Researcher: The target is a flavoprotein from Tsukamurella, and the site is a patch of helices and neighbouring loops.

Target sequence: MSRPTLYLIGCASPPVLQMHEWVDRAQEAGWAACVILSEAAATWLTSDQLRHLEESTGHPVRSGPRSPFEPDPLPPAHAAVGVPVTFATLNKIATGVTDTIPVGKVCELAGSGLPVALVPRFHEANMTHPQLPLSMTALSTMGIRVAPTGDADDETFDREFDKALAWLRESL

Starting minibinder: SRRRRRKIAFALRFARHFRENGVLADVSDELWDRIERALEDGDEDEVEDLIDAARDNPPLHWLLEFLAYYLD

Backbone model:
Amino acid sequence: MSRPTLYLIGCASPPVLQMHEWVDRAQEAGWAACVILSEAAATWLTSDQLRHLEESTGHPVRSGPRSPFEPDPLPPAHAAVGVPVTFATLNKIATGVTDTIPVGKVCELAGSGLPVALVPRFHEANMTHPQLPLSMTALSTMGIRVAPTGDADDETFDREFDKALAWLRESL
Amino acid sequence: SRRRRRKIAFALRFARHFRENGVLADVSDELWDRIERALEDGDEDEVEDLIDAARDNPPLHWLLEFLAYYLD
Repeated sequence: MSRPTLYLIGCASPPVLQMHEWVDRAQEAGWAACVILSEAAATWLTSDQLRHLEESTGHPVRSGPRSPFEPDPLPPAHAAVGVPVTFATLNKIATGVTDTIPVGKVCELAGSGLPVALVPRFHEANMTHPQLPLSMTALSTMGIRVAPTGDADDETFDREFDKALAWLRESL
Repeated sequence: SRRRRRKIAFALRFARHFRENGVLADVSDELWDRIERALEDGDEDEVEDLIDAARDNPPLHWLLEFLAYYLD
């Protein structure tokens, strides 16, 4: 069997600037990587960085709505990881507000019974927002793994990404 | 130290935030009291035992893993 396909879904938080690293680690771990970026996250990367991601994965980087008359340029996923996801994206997934490509893809894949992990990065002030406990319960019901990162430092974020990849592989 | 005490105080506030919102079904007052004592005492072994015990309660498991990383 060829390598399973992993969607790496990046939102507008600083670790998205390291998406090339997340792709490299996923591919070293045996995944065929595809990159999906929120529209906001895509504006943070240069044309050279986007081209590098496309060259590294062998697939276009998807970042905006697709015409209903165009085929999906990406192969079907076997799993997905949100790296990083914002507080907004986390809560939209948890409440079913599928108004962006990252949220829509996560909800579709989780609803299809495919493994999904999220590695959040958001401001420490959101750690005590009353929505966070509600969202964690909802995401758990959806079978989505959420790394304990929130406002964690870069070293913790990196370690939790690797744990998420391992969890996804074990869940196939 | 003062930094250690501040981190414990935040960890307790964060755990109590989850407790007070009442969203973690089937977590007894006795279990919450055990969690809060482990955090107050900085009892890393008890926190690890609690993580293992929470494996069938994913939102509680997430909370405890976060707190273990935060305090480490």

How do they meet?

Modeller: Mainly through binder helices 1 and 4. All structures and binding outcomes here are computed, not measured. The binder has 72 residues, so any residue numbered above that is the target's.

Researcher: In helix 1, F18 rests on P133. In helix 4, E65 and F66 touch P148, and F66 also meets M127. Do F18L, E65S and F66M together cost us any binding?

Modeller: Yes, predicted binding drops. This candidate has no reliable placement on the target, so there are no contacts to explain why. Losing aromatic surface may contribute.

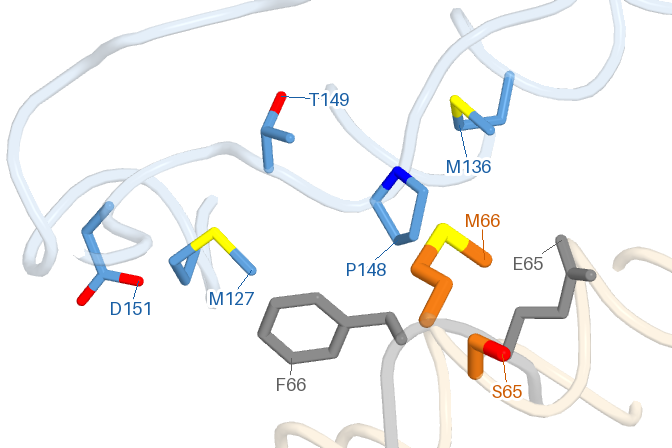
F66M and E65S near target M127 and P148, with old side chains gray, new ones orange and target residues blue. Dashes in these pictures mark polar contacts in a single prediction; the text counts only contacts that most of the models share.

Researcher: In helix 4, P58 grazes S140, while Y69 lies against P148, T156 and E160, hydrogen-bonding to the last. Does P58S with Y69Q weaken binding?

Modeller: Yes, it is predicted to, and the bound arrangement becomes uncertain. Polar glutamine may cover P148 poorly, though losing the binder's proline could matter too.

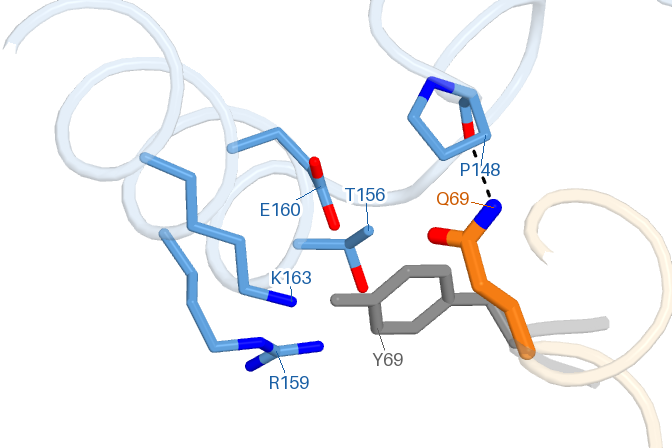
Y69Q beside target P148, T156 and E160.

Researcher: N21 skims P130 and P133, near where F18 sits. Suppose we introduce F18G and N21H. What happens to binding?

Modeller: Predicted binding falls sharply, with no dependable pose. Glycine removes the ring that covers P133 and may also loosen helix 1.

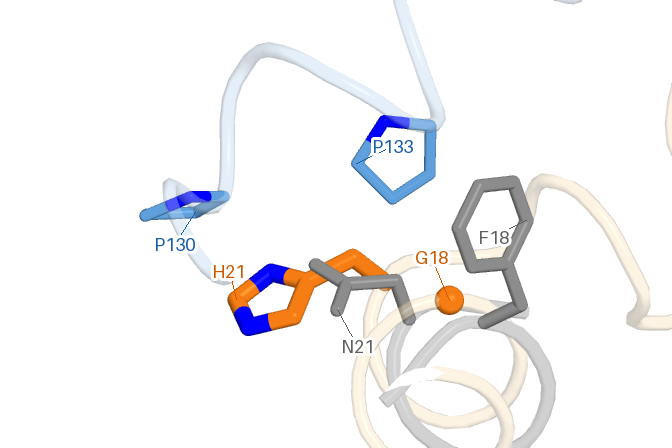
N21H and F18G overlaid on the earlier pose, near target P130 and P133.

Researcher: Back at the residues facing S140 and P148, would you expect P58E with Y69L to destabilise the complex?

Modeller: Yes, it is likely destabilised, and its geometry is unclear. Leucine cannot make tyrosine's hydrogen bond and glutamate lacks proline's rigidity, but neither can be singled out.

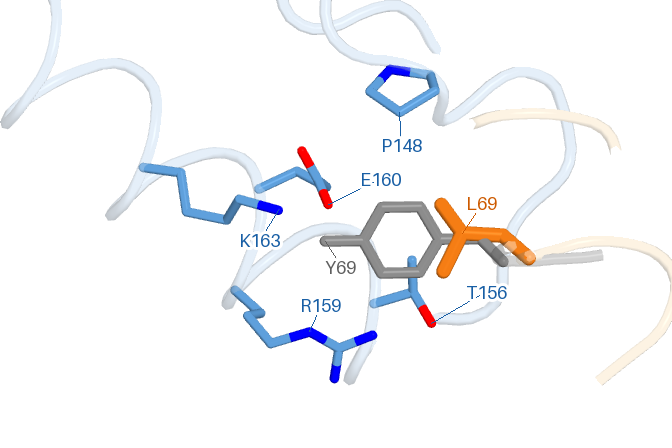
Y69L beside target P148, T156 and E160.

Researcher: F14, in helix 1, lies against M127 and L132. Does F14I, with F18P and Y69R at the P133 and P148 contacts, cost us anything?

Modeller: Yes, some predicted binding is lost, and no clear pose emerges. Proline probably disrupts helix 1, which could mask what the other substitutions do.

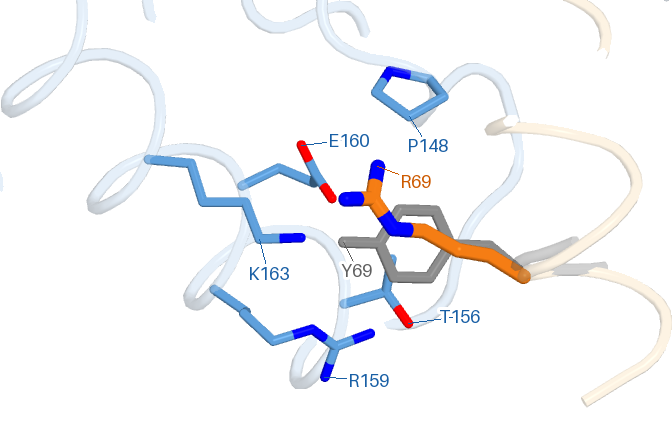
Y69R overlaid on the earlier pose, near target P148, T156 and E160.

Researcher: E65 and F66 both lean on P148. Does E65P with F66E weaken binding?

Modeller: Yes, greatly, according to the prediction, which cannot place the binder with confidence. Proline may kink helix 4, and glutamate would bring charge to nonpolar M127 and P148.

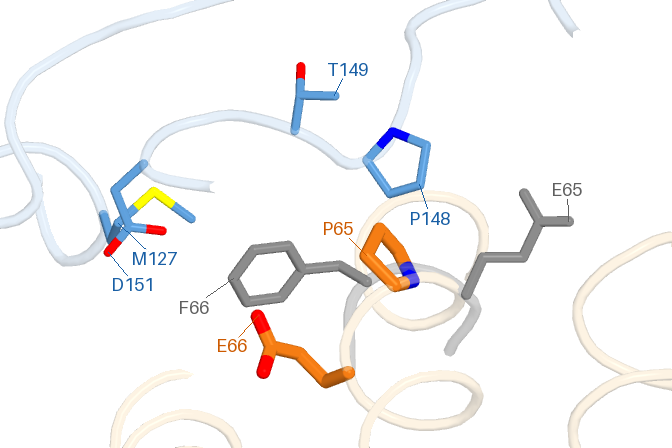
F66E and E65P overlaid on the earlier pose, near target M127 and P148.

Researcher: P59 sits against T137 and S140, which P58 only brushes. What happens with P58T and P59A?

Modeller: Predicted binding decreases steeply, leaving no trustworthy pose. The prolines may help shape the beginning of helix 4. The starting sequence remains the best design so far.

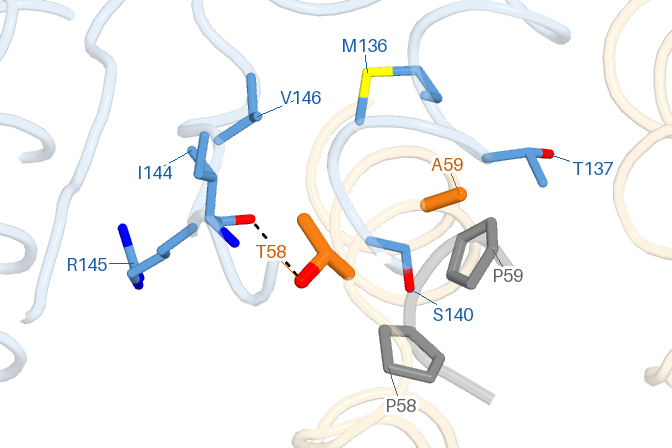
P59A and P58T near target M136, T137 and S140.

Researcher: Take F14, on M127 and L132, and Y69, on P148, T156 and E160. Would F14I with Y69I destabilise the complex?

Modeller: No, it is predicted to be much more stable, and this becomes the best design so far. I14 keeps M127, and I69 keeps P148 and T156 but gives up E160. In helix 1, F18 now reaches M127 and L132, and F10 reaches E124, although a few contacts elsewhere disappear. Smaller hydrophobic side chains may let their neighbours settle against the target; neither substitution can take the credit alone.

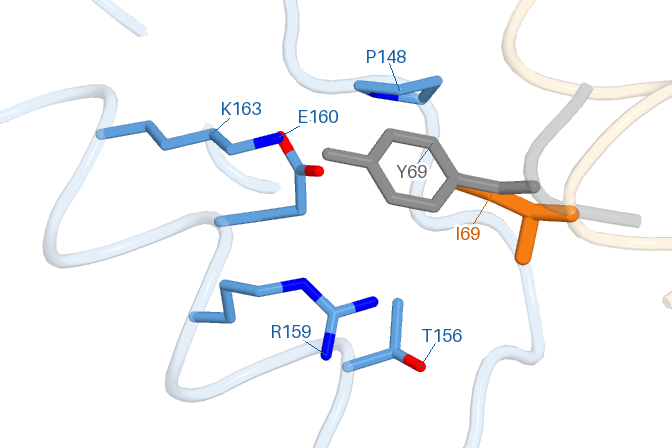
Y69I beside target P148, T156 and E160.

Researcher: In that design, R13 in helix 1 just reaches T128, and F18 covers M127, L132 and P133. Do R13Q and F18Y cost us binding?

Modeller: Yes, predicted binding declines. Q13 makes no lasting contact. Y18 keeps P133 and hydrogen-bonds to the M127 backbone, but stops packing against M127 and L132. The bond may not repay that lost nonpolar contact.

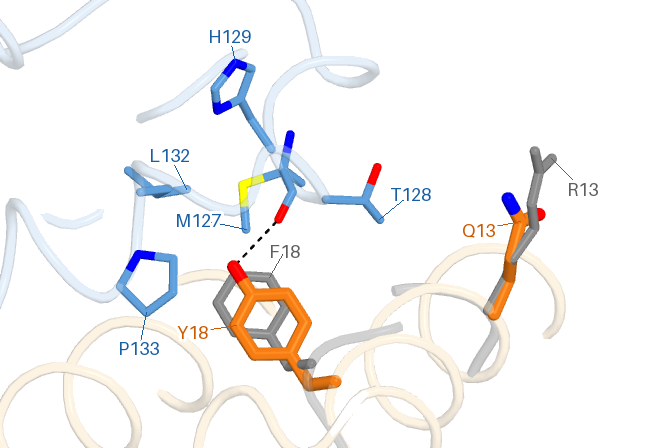
F18Y and R13Q near target M127, T128 and P133, with the old binder overlaid on the new pose.

Researcher: W62, in helix 4, nestles among M127, M136, V146 and P148 and hydrogen-bonds to the A147 backbone. Does W62F, with F18M at the P133 contact, weaken binding?

Modeller: Yes, the predicted loss is large, and the pose is unresolved. Phenylalanine is smaller than tryptophan and lacks its ring NH donor, which plausibly hurts, though F18M may share the blame.

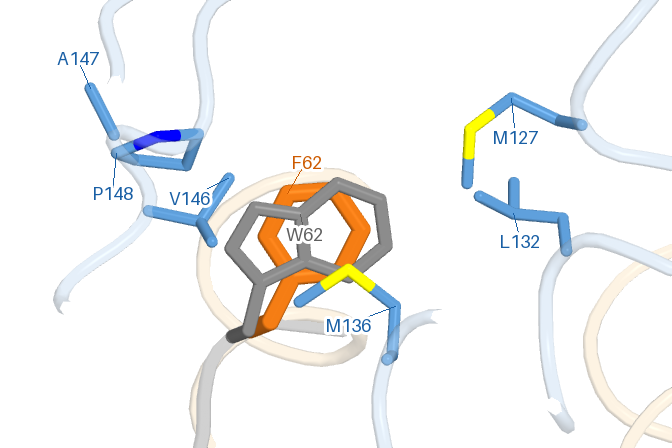
W62F overlaid on the earlier pose, among target M136, V146, A147 and P148.

Researcher: H17, in helix 1, hydrogen-bonds to the backbone of T128 and H129 and, like F18, touches P133. What happens if we introduce H17L and F18Y?

Modeller: Predicted binding decreases greatly. L17 touches only T128 and Y18 only P133. Leucine's side chain cannot hydrogen-bond, and new bonds elsewhere, from W62 to the V146 backbone and Y70 to E124, apparently fail to compensate.

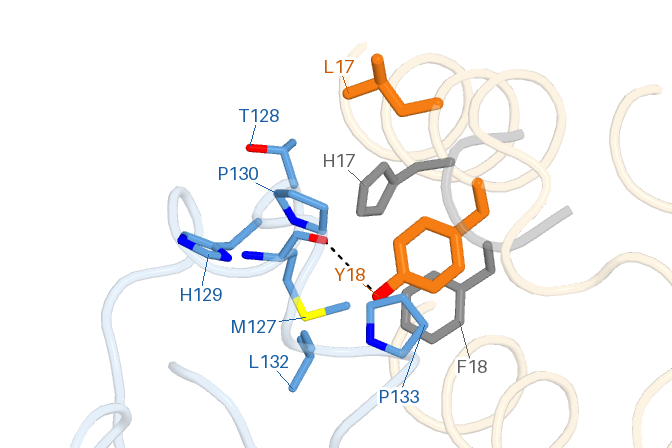
H17L and F18Y near target T128, H129 and P133.

Researcher: Along helix 4, P59 now meets M136 and S140, F66 meets M127 and P148, and Y70 meets E124. Would you expect P59V, F66V and Y70H to destabilise the complex?

Modeller: No, it is expected to be stabilised, so all three carry forward into the best design so far. V59 keeps M136, V66 keeps M127 and P148, and H70 hydrogen-bonds to D151. F10 also gains M127, while F18 and W62 lose it. Valine seems sufficient for these nonpolar surfaces, and the new polar contact may help.

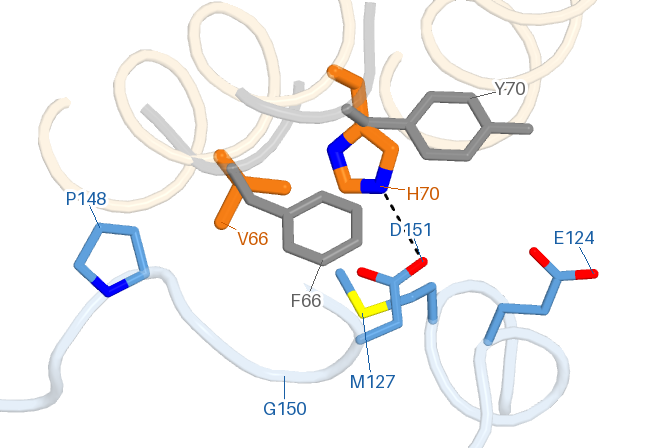
F66V and Y70H near target E124, M127, P148 and D151.

Researcher: That leaves F10 on E124 and M127, and F18 on L132 and P133. Do F10M and F18R cost us anything?

Modeller: Yes, a great deal of predicted binding. M10 keeps only E124. R18 hydrogen-bonds to the backbone of M127, T128 and H129 but leaves L132, while H17 loses its bond to H129. Arginine may compete with H17 while giving up useful hydrophobic packing.

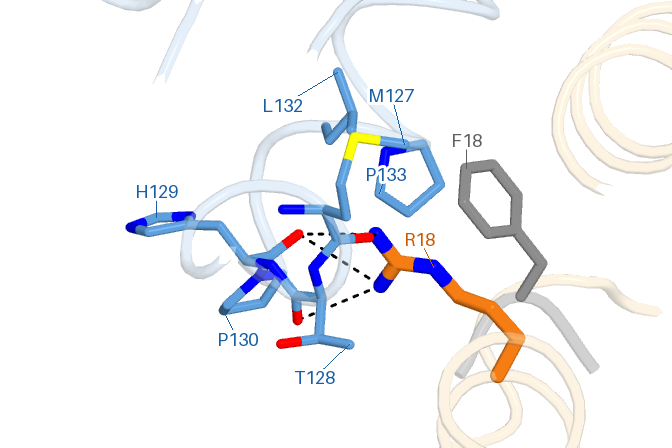
F18R beside target M127, T128, H129 and P133.

Researcher: I14 and V66 both touch M127, and V66 also touches P148. Does I14T with V66P weaken binding?

Modeller: Yes, modelled binding is far weaker, with no convincing placement. Threonine adds polarity beside the target's methionine, and proline probably distorts helix 4.

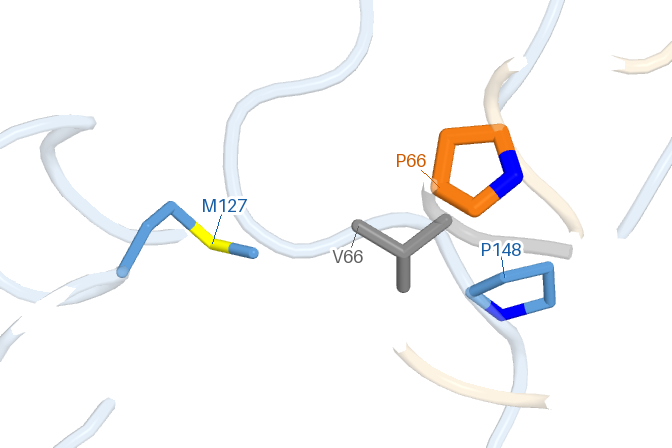
V66P overlaid on the earlier pose, beside target M127 and P148.

Researcher: F10 lies on E124 and M127, while W62 sits among L132, M136, V146 and P148, still bonded to the A147 backbone. What happens to binding with F10P and W62M?

Modeller: Predicted binding drops heavily, and where the binder sits is uncertain. Proline may disturb helix 1, and methionine offers neither tryptophan's broad ring nor its hydrogen-bond donor. Either could account for the loss.

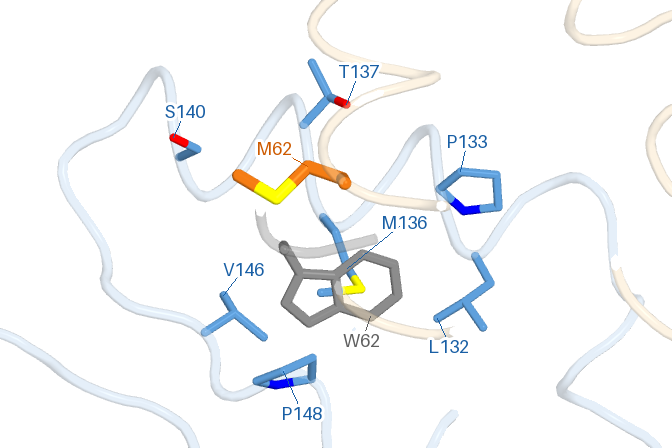
W62M among target L132, M136, V146 and P148.

Researcher: V59 rests on M136, and I69 on P148 and T156. Would you expect V59Y and I69F to destabilise the complex?

Modeller: Yes, it is predicted to be far less stable. F69 keeps the same partners, and Y59 adds P133 and T137, with a hydrogen bond to the P133 backbone. However, binder loop residue V23 loses P133, W62 loses L132, and V66 loses M127. The bulky rings may prop the surfaces apart.

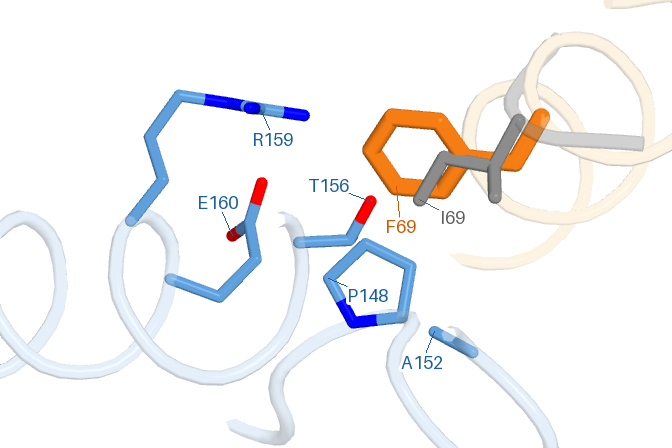
I69F beside target P148 and T156.

Researcher: N21, in helix 1, touches P133, and H70, in helix 4, hydrogen-bonds to D151. Do N21S and H70N cost us any binding?

Modeller: No, this candidate gains predicted binding and becomes the best design so far. S21 still touches P133, and N70 still hydrogen-bonds to D151. The partners are unchanged, so the contacts do not explain the gain; smaller polar side chains may simply fit more easily.

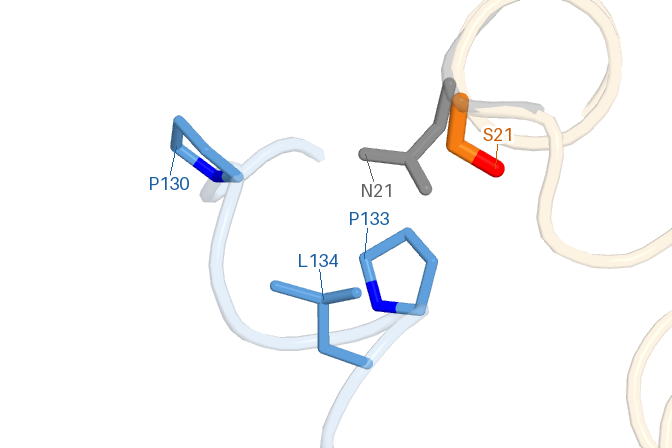
N21S near target P130, P133 and L134.

Researcher: Which design is best overall?

Modeller: That one. It carries F14I, N21S, P59V, F66V, Y69I and Y70N, has a confidently modelled interface, and is predicted to bind far better than the start.

Final sequence: SRRRRRKIAFALRIARHFRESGVLADVSDELWDRIERALEDGDEDEVEDLIDAARDNPVLHWLLEVLAINLD

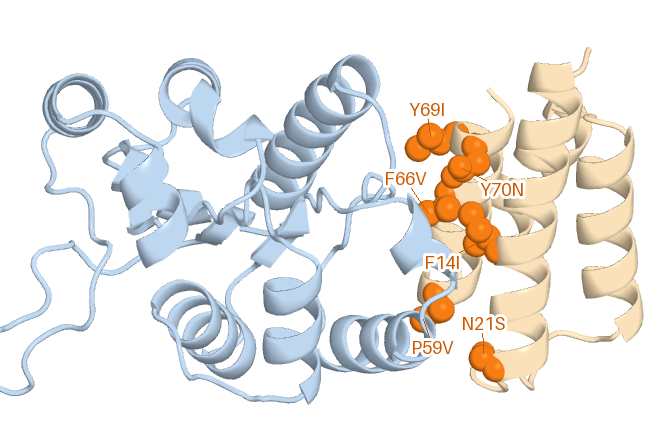
The whole final complex, with the target pale blue, the binder pale orange and the side chains that differ from the start as orange spheres.

Researcher: So what does this target want from a binder?

Modeller: The predictions favor a few ring-bearing anchors surrounded by compact side chains. W62 packs among L132, M136, V146 and P148 and bonds to the A147 backbone. F18 covers L132 and P133, F10 lies on E124 and M127, and H17 bonds to the backbone of T128 and H129. Every candidate that replaces one of these fares worse, though always with other substitutions alongside.

Around them, the predictions favor branched hydrophobic residues: I14 and V66 on M127, V59 on M136, and I69 on P148 and T156. Small polar residues suit position 21, beside P133, and position 70, which hydrogen-bonds to D151. They disfavor proline or glycine within the contacting helices, replacing P58, polar or charged groups at 14, 18 and 66, and bulky rings at 59 and 69 together. Extra hydrogen bonds do not appear to pay when they come at the expense of nonpolar packing.